# Minibinder design against a bacterial pyridoxamine 5'-phosphate oxidase N-terminal domain-containing protein

Target sequence: MPPEDPQKDALDLIRSESVLTLATCDDTGPWSAPVYFVCLGGGFYFFSSYQSRHIQQAIRSGKASASLFCRADSWQAIRGIQMEGRMDRIGDPALSLKVISAYLKRFPFTRDFFPAIRKPDPKTFFDRFKVKLFAFMPTEVYYVDNRYGFGNRQKIAWKTQAP

Starting binder: SKKIEELIKEIEDILDELAKIFKKRGNKDMLEALKEARKRLKKLEKAAASDPSKAEEMLKEIVEELIEIIQKMFAALQ

Modelled complex:
């Protein structure tokens, strides 16, 4: 029996999870990369180096996919989201500030976790890779929930809009 | 303009939050970086009235600095 409200279950999962696994490919082969994200207006926003393999592959291919699954101690407890879509570079300053604000609110461990932030060694770590803001923008979204039968997967309606 | 003024306020709020984090940890290097960002924000405020294209470029630069600060925080936590 399928979930009564897969749209709501998918949104609840997105709110409770912090990491999105991106999948990308080009003629050099497939790649996967986990990113901390915030979801705004149906887009999944994250920071990454422009030179990273997942960004370069998404630019070359024009395509990406992503998954987000909760921890499961049994096959019956597997729940998650599988998506296909594209990667967008975010250059609009107003949108960038909204994402930054959402990041600071979403990840209170950045506010509550207080290790010494040390000056980087100039010889071994200078930030040669400028960090930019990107979004994974889904074109298709599927909700998976094995509580309602092995491999229960439903396509859900998904709208993207500027937050 | 009113749009740039709203974005300046958002940047000030973000800088205030970052300052609280770095002050609690005694991170003098990052606090100094925030001081420099505030100086650039004041220059942006002045430019917004007289040179809109320059103000837009300055806004983008400040946002890129904020993005780098956020990424360094994540790296320091890992």
């Amino acid at each position: 029996m399928p979930p009564e409200d897969p749209q709501k279950d998918a949104l609840d999962l997105i709110r409770s999870e912090s990491v999105l696994t991106l999948a990308t490919c080009d003629d050099t082969g497939p790649w996967s990369a986990p990113v901390y994200f915030v979801c705004l207006g149906g887009g999944f926003y994250f920071f990454s180096s422009y030179q990273s393999r997942h960004i370069q592959q998404a630019i070359r291919s024009g395509k990406a996919s992503a998954s987000l699954f909760c921890r499961a101690d049994s096959w019956q407890a597997i729940r998650g989201i599988q998506m296909e879509g594209r990667m967008d570079r975010i250059g609009d300053p107003a949108l960038s500030l909204k994402v930054i604000s959402a990041y600071l609110k979403r990840f209170p461990f950045t506010r509550d976790f207080f290790p010494a932030i040390r000056k980087p060694d100039p010889k071994t770590f200078f930030d040669r890779f400028k960090v930019k803001l990107f979004a994974f923008m889904p074109t298709e979204v599927y909700y998976v929930d094995n509580r309602y039968g092995f491999g229960n997967r439903q396509k859900i309606a998904w709208k993207t809009q500027a937050p | 303009s009113k749009k740039i003024e709203e974005l300046i306020k958002e940047i000030e709020d973000i800088l205030d939050e970052l300052a609280k984090i770095f002050k609690k940890r005694g991170n003098k290097d990052m606090l100094e970086a925030l001081k420099e960002a505030r100086k650039r924000l004041k220059k942006l405020e002045k430019a917004a009235a007289s040179d809109p294209s320059k103000a837009e470029e300055m806004l983008k630069e400040i946002v890129e600095e904020l993005i780098e600060i956020i990424q360094k925080m994540f790296a320091a936590l890992q």

All structures and binding outcomes here are computational predictions, and none has been measured.

## Helix 3 and the binder's periphery

Trial 1 makes the replacement Val63Ser in the binder's helix 3, and predicted binding is far weaker. Val63 rests against the target's Pro93 and Leu97, whereas the serine variant cannot be placed on the target with confidence. A small polar side chain probably leaves this hydrophobic patch poorly covered.

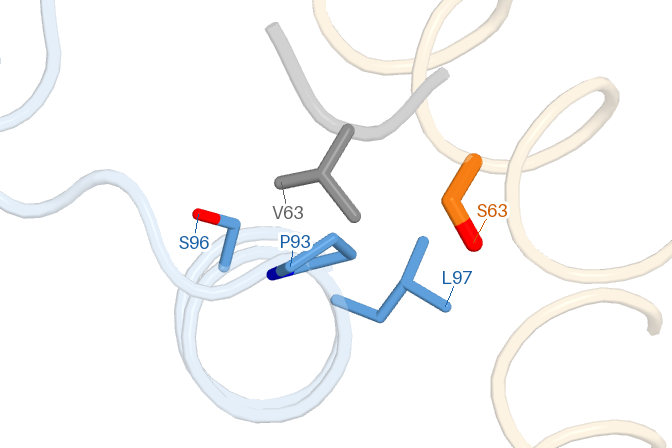
Val63Ser near target Pro93, Ser96 and Leu97, with the old side chain in gray, the new one in orange and target residues in blue. Here and below, any dashes link polar atoms that lie close in one sampled model; the text counts only contacts that most of the models share.

Trial 2, Lys24Arg in helix 1, leaves the prediction about level. Both side chains are positively charged, and neither makes steady contact with the target.

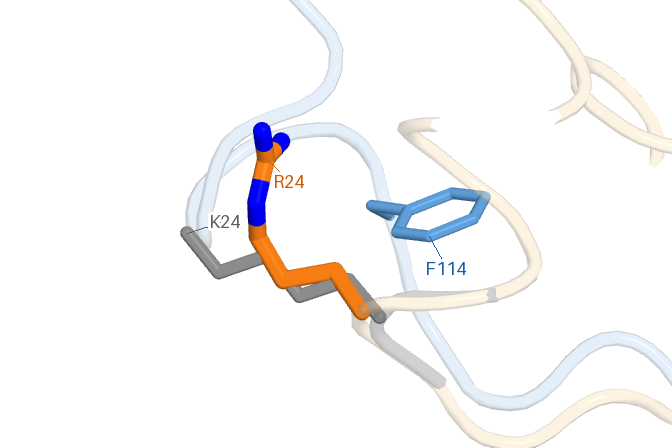
Lys24Arg near target Phe114.

Trial 3, Asp29Glu in helix 2, also performs much like the starting design in silico. The acidic side chain grows by one carbon but still finds no lasting partner on the target.

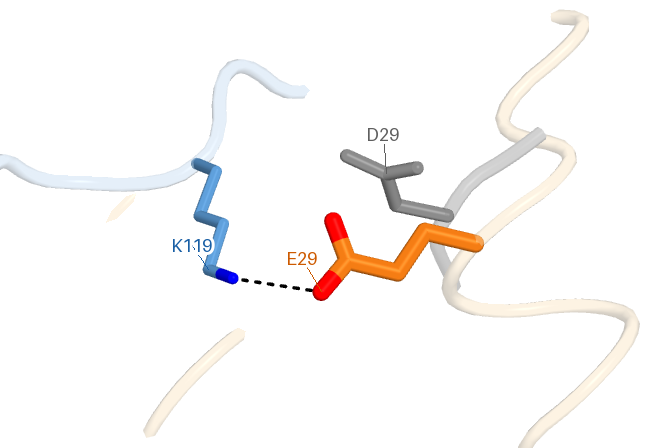
Asp29Glu near target Lys119.

With Arg25Tyr in helix 1, trial 4 shows no real change in predicted binding. The arginine only grazes the target's Ala116, while the tyrosine lies against target Arg111 and Phe114 and hydrogen bonds to the Arg111 backbone. Elsewhere, binder Ile67 loses contact with target Val131, which may offset the gain.

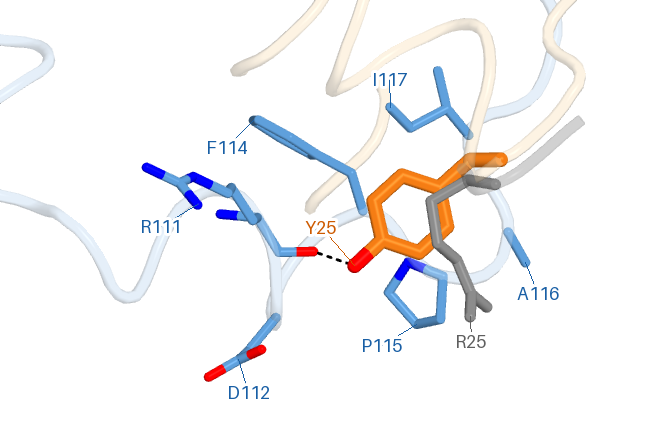
Arg25Tyr beside target Arg111, Asp112 and Phe114 through Ile117.

Trial 5 places Leu77Ile at the end of helix 3 and comes out roughly even in the prediction. The leucine packs against the target's Phe109, but its isomer only brushes target Tyr36. A new contact between binder Lys72 and target Phe126 may compensate.

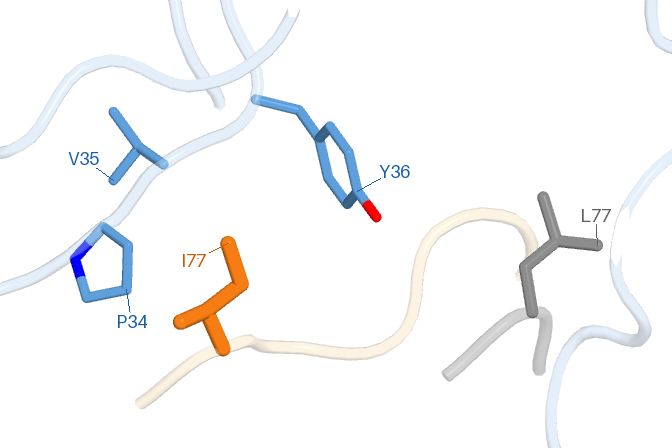
Leu77Ile near target Pro34, Val35 and Tyr36, with the old binder laid onto the new pose.

## The hydrophobic face of helices 1 and 3

Trial 6, Ile67Met in helix 3, underperforms by a wide margin in silico. The best design so far is still the starting one, whose Ile67 touches both Phe47 and Val131 on the target's strand and loop. Methionine keeps only Phe47. It is also hydrophobic, so the loss may reflect shape, with a compact branched side chain fitting better than a long flexible one.

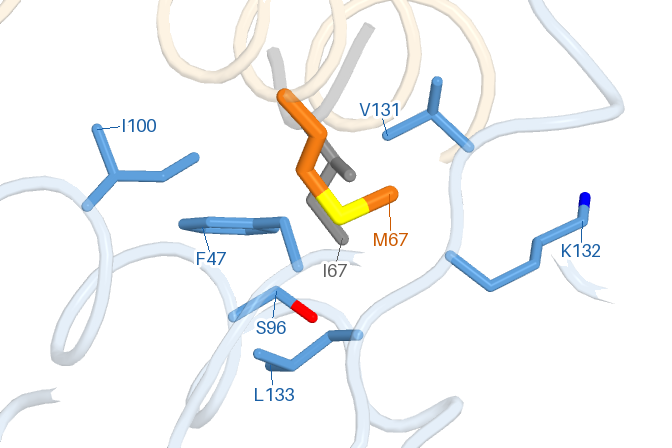
Ile67Met among target Phe47, Ser96, Ile100, Val131, Lys132 and Leu133.

Predicted binding is weaker in trial 7, which makes Leu66Phe in the same helix. The leucine hardly reaches Leu97 and Ile100 on the target's helix, and the phenylalanine packs against both. The added contact does not explain the result, though the ring may be too bulky to sit comfortably there.

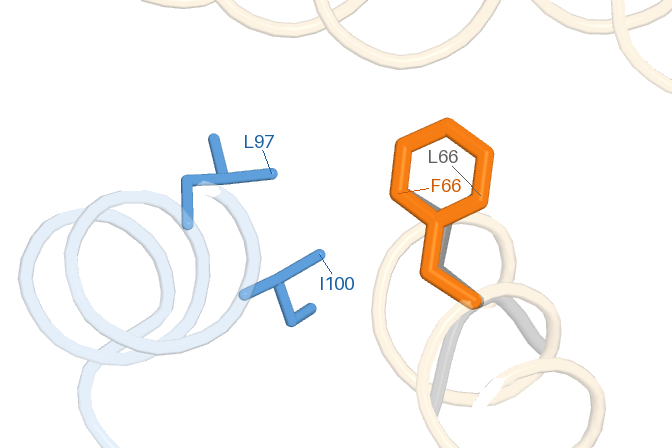
Leu66Phe beside target Leu97 and Ile100.

Trial 8 combines Leu7Val in helix 1 with Gln71Glu in helix 3 and comes out behind in the prediction. The shorter valine retains the target's Leu97 but loses Ala94. Glutamate touches target Val131 as glutamine does, now bringing a charge to that nonpolar side chain, and binder Ile14 gains contact with target Leu104. Either replacement, or both, could be responsible.

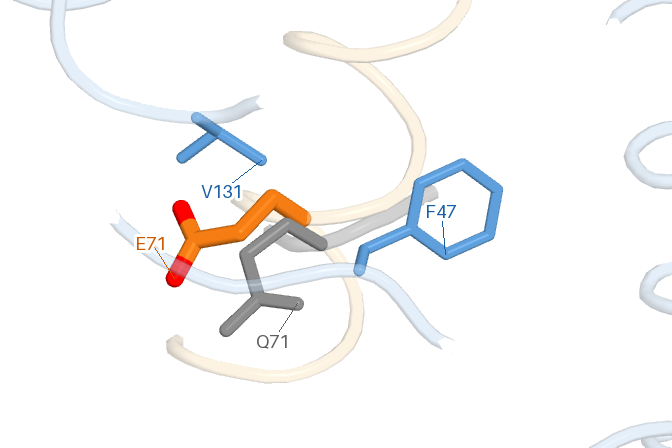
Gln71Glu beside target Phe47 and Val131.

In trial 9, Phe22Tyr in helix 1 gives weaker predicted binding. Phe22 leans on Ile117 in a target loop, while the tyrosine holds no steady contact. Its added hydroxyl probably suits that hydrophobic spot poorly.

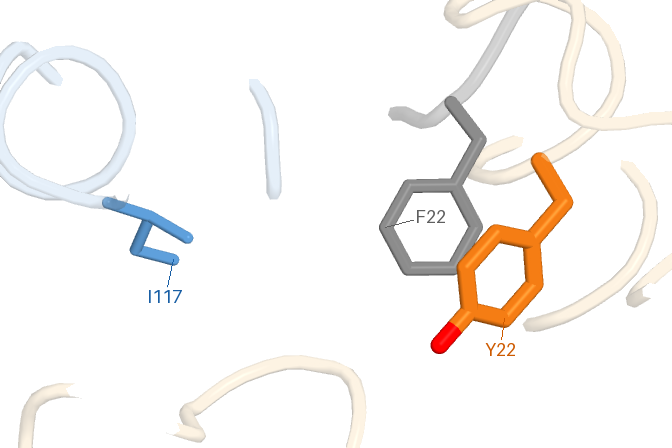
Phe22Tyr near target Ile117.

Trial 10, Ile70Asp in helix 3, falls far behind in the prediction. Ile70 sits against the target's Phe47, Ile100 and Leu104, and the aspartate barely reaches these or target Tyr103. Lost packing and the cost of a charge in nonpolar surroundings likely outweigh a new contact between binder Gln71 and target Phe47.

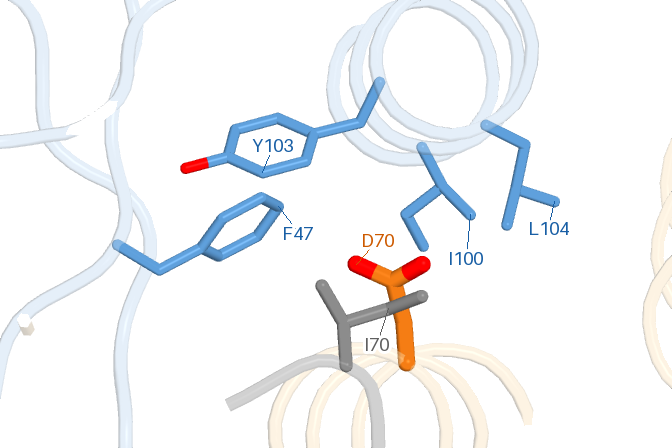
Ile70Asp among target Phe47, Ile100, Tyr103 and Leu104.

## The C-terminal part of helix 3

Trial 11 makes Phe74Leu, and predicted binding is stronger. The phenylalanine contacts the target's Tyr36, Tyr103, Phe107 and Phe109, while the leucine keeps Tyr103 and meets target Phe114 and Phe126 instead of the others. Binder Glu68 also gains a salt bridge to target Lys130, and binder Gln71 hydrogen bonds to the backbone of target Phe126 and Phe129. The smaller side chain may let the helix settle more favorably among the aromatic rings. This becomes the best design so far, and Leu74 is carried forward.

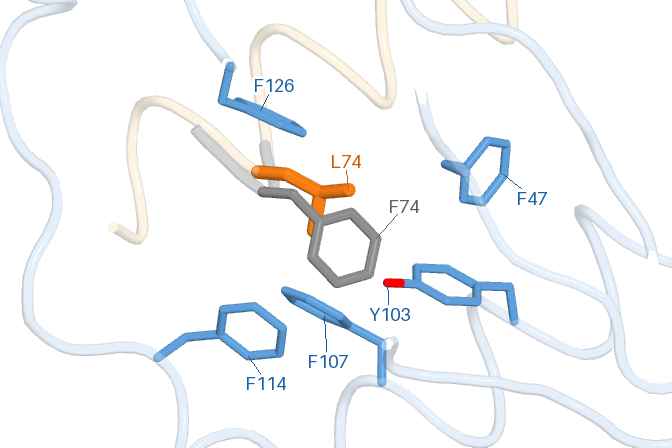
Phe74Leu among target Phe47, Tyr103, Phe107, Phe114 and Phe126, with the old binder laid onto the new pose.

Trial 12 adds Gln71Phe and Ala76Ser, and underperforms the Leu74 design in silico. Gln71 hydrogen bonds to the backbone of the target's Phe126, Phe129 and Val131. A phenylalanine side chain cannot do this, and packs against target Phe125 and Val131 instead. At binder position 76, contact moves from target Ile117 to Pro115. The pose shifts, the salt bridge to target Lys130 breaks, and binder Ile14 and Leu74 part from target Ser101 and Phe126, respectively. The effects of the two replacements cannot be separated.

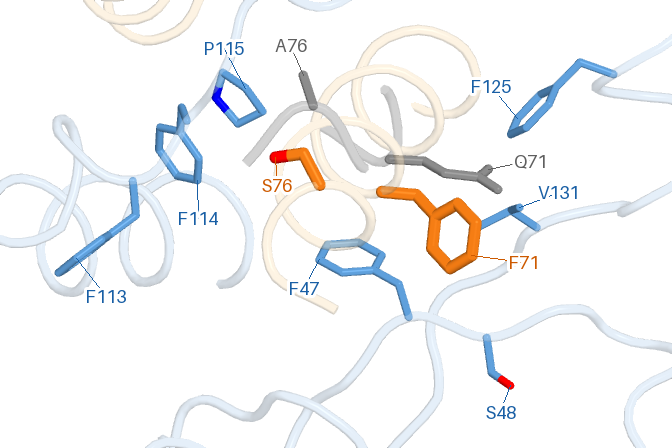
Gln71Phe and Ala76Ser with target Phe47, Ser48, Phe113 through Pro115, Phe125 and Val131, the old binder laid onto the new pose.

Glu68Arg, in trial 13, comes out behind in the prediction. The glutamate forms a salt bridge with the target's Lys130, whereas arginine puts a like charge beside it, so repulsion is the likely cause. Binder Gln71 and Leu74 also lose packing against target Lys130 and Phe126, respectively, although binder Leu77 picks up target Phe113.

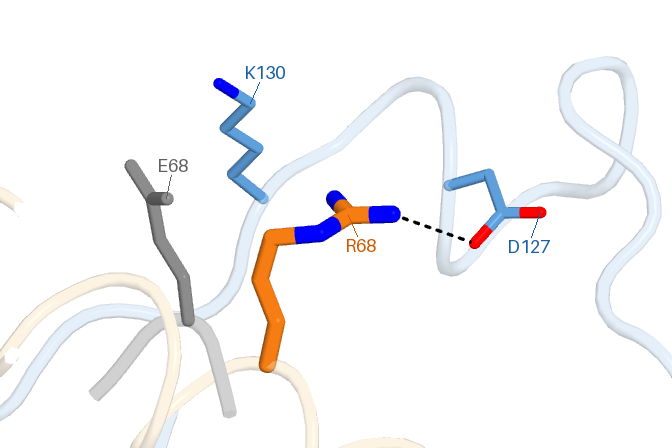
Glu68Arg near target Asp127 and Lys130.

Trial 14, Leu77Phe, weakens predicted binding. In the best design so far, Leu77 touches the target's Phe114, and the ring goes to target Phe109 instead. Target Phe126 loses both its hydrogen bond from binder Gln71 and its packing with binder Leu74. Since isoleucine is tolerated here in the starting design, the larger ring may be disturbing its neighbors' fit.

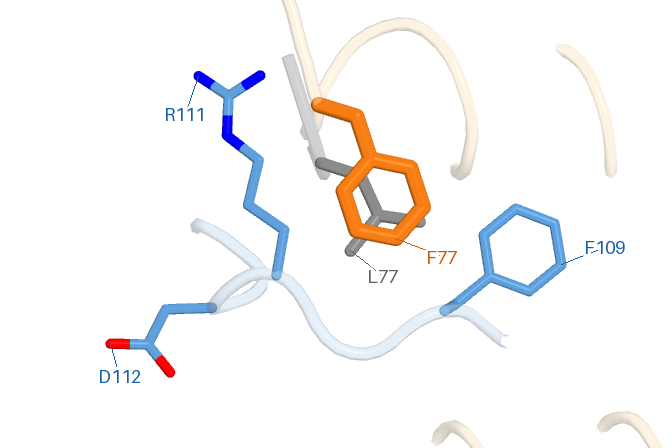
Leu77Phe near target Phe109, Arg111 and Asp112, with the old binder laid onto the new pose.

Trial 15 makes Gln78His at the binder's C-terminus, with essentially unchanged predicted binding. The glutamine rests on the target's Phe126, while the histidine just skims target Arg118 and Lys119. This terminal contact appears to contribute little, and Gln78 stays.

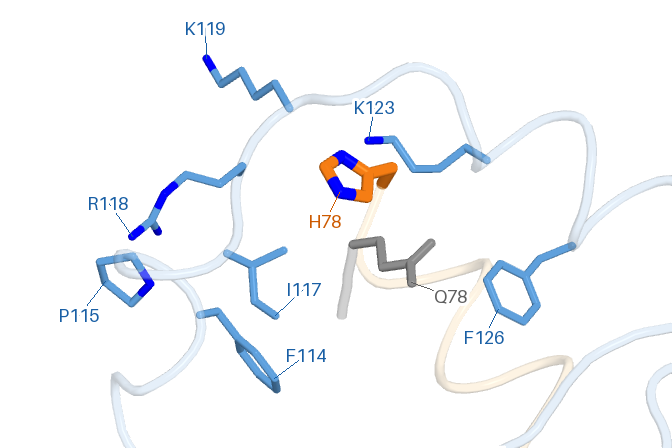
Gln78His near target Phe114, Pro115, Ile117 through Lys119, Lys123 and Phe126.

## Helices 1 and 3 at the target loop

Trial 16 pairs Arg25Gln with Lys72Glu and outperforms the best design so far in silico. Arg25 scarcely touches the target's Arg111, whereas the glutamine hydrogen bonds to the backbone of target Phe114 and Pro115 and packs against Ala116. Lys72 has no steady partner, but the glutamate lies against target Ile117 and Pro120. Binder Lys24 gains a salt bridge to target Asp112, and binder Met30 meets target Ile117 and Lys119. These gains come as binder Gln71 gives up its hydrogen bonds to target Phe126 and Phe129 and its packing against Lys130.

Less positive charge may help the binder approach a loop rich in arginine and lysine. Neither replacement can be credited alone, particularly as tyrosine at position 25 also removes a charge and reaches the loop backbone without a predicted gain. Both replacements are kept.

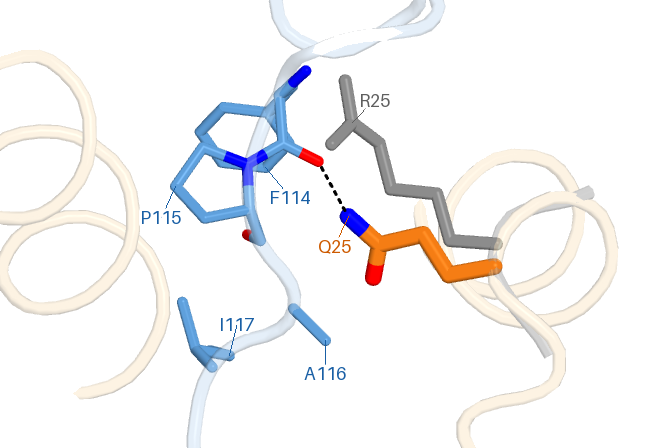
Arg25Gln beside target Phe114 through Ile117, with the old binder laid onto the new pose.

## The whole interface

The best design overall carries Arg25Gln, Lys72Glu and Phe74Leu. Its predicted binding is far stronger than that of the starting design, and its interface is modelled with confidence.

Final binder: SKKIEELIKEIEDILDELAKIFKKQGNKDMLEALKEARKRLKKLEKAAASDPSKAEEMLKEIVEELIEIIQEMLAALQ

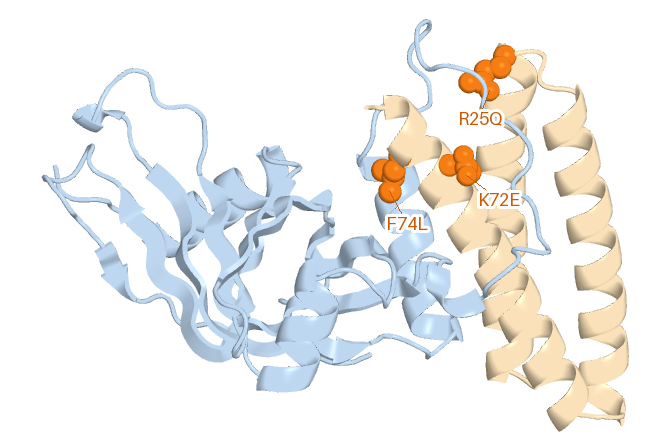
The final complex, with the target in pale blue, the binder in pale orange and side chains that differ from the start as orange spheres.

The predictions favor a hydrophobic face on helix 3, with branched side chains of moderate size. Binder Val63 covers target Pro93 and Leu97, while binder Ile67 and Ile70 meet target Phe47 and Ile100. Leucine is preferred to phenylalanine at binder positions 66, 74 and 77. In the final model, binder Leu74 sits among target Tyr36, Phe47, Tyr103, Phe107 and Phe109, and binder Leu77 also packs into the aromatic cluster. Helix 1 extends the hydrophobic surface, with Leu7, Ile11, Ile14 and Leu18 along the target's helix and Phe22 on target Ile117.

Around this core, the predictions favor an acidic residue at binder position 68, facing target Lys130, and the combination of binder Gln25 and Glu72 along the target loop from Phe114 to Pro120. They disfavor small polar or charged side chains at binder positions 63 and 70, methionine at 67, tyrosine at 22 and a positive charge beside target Lys130.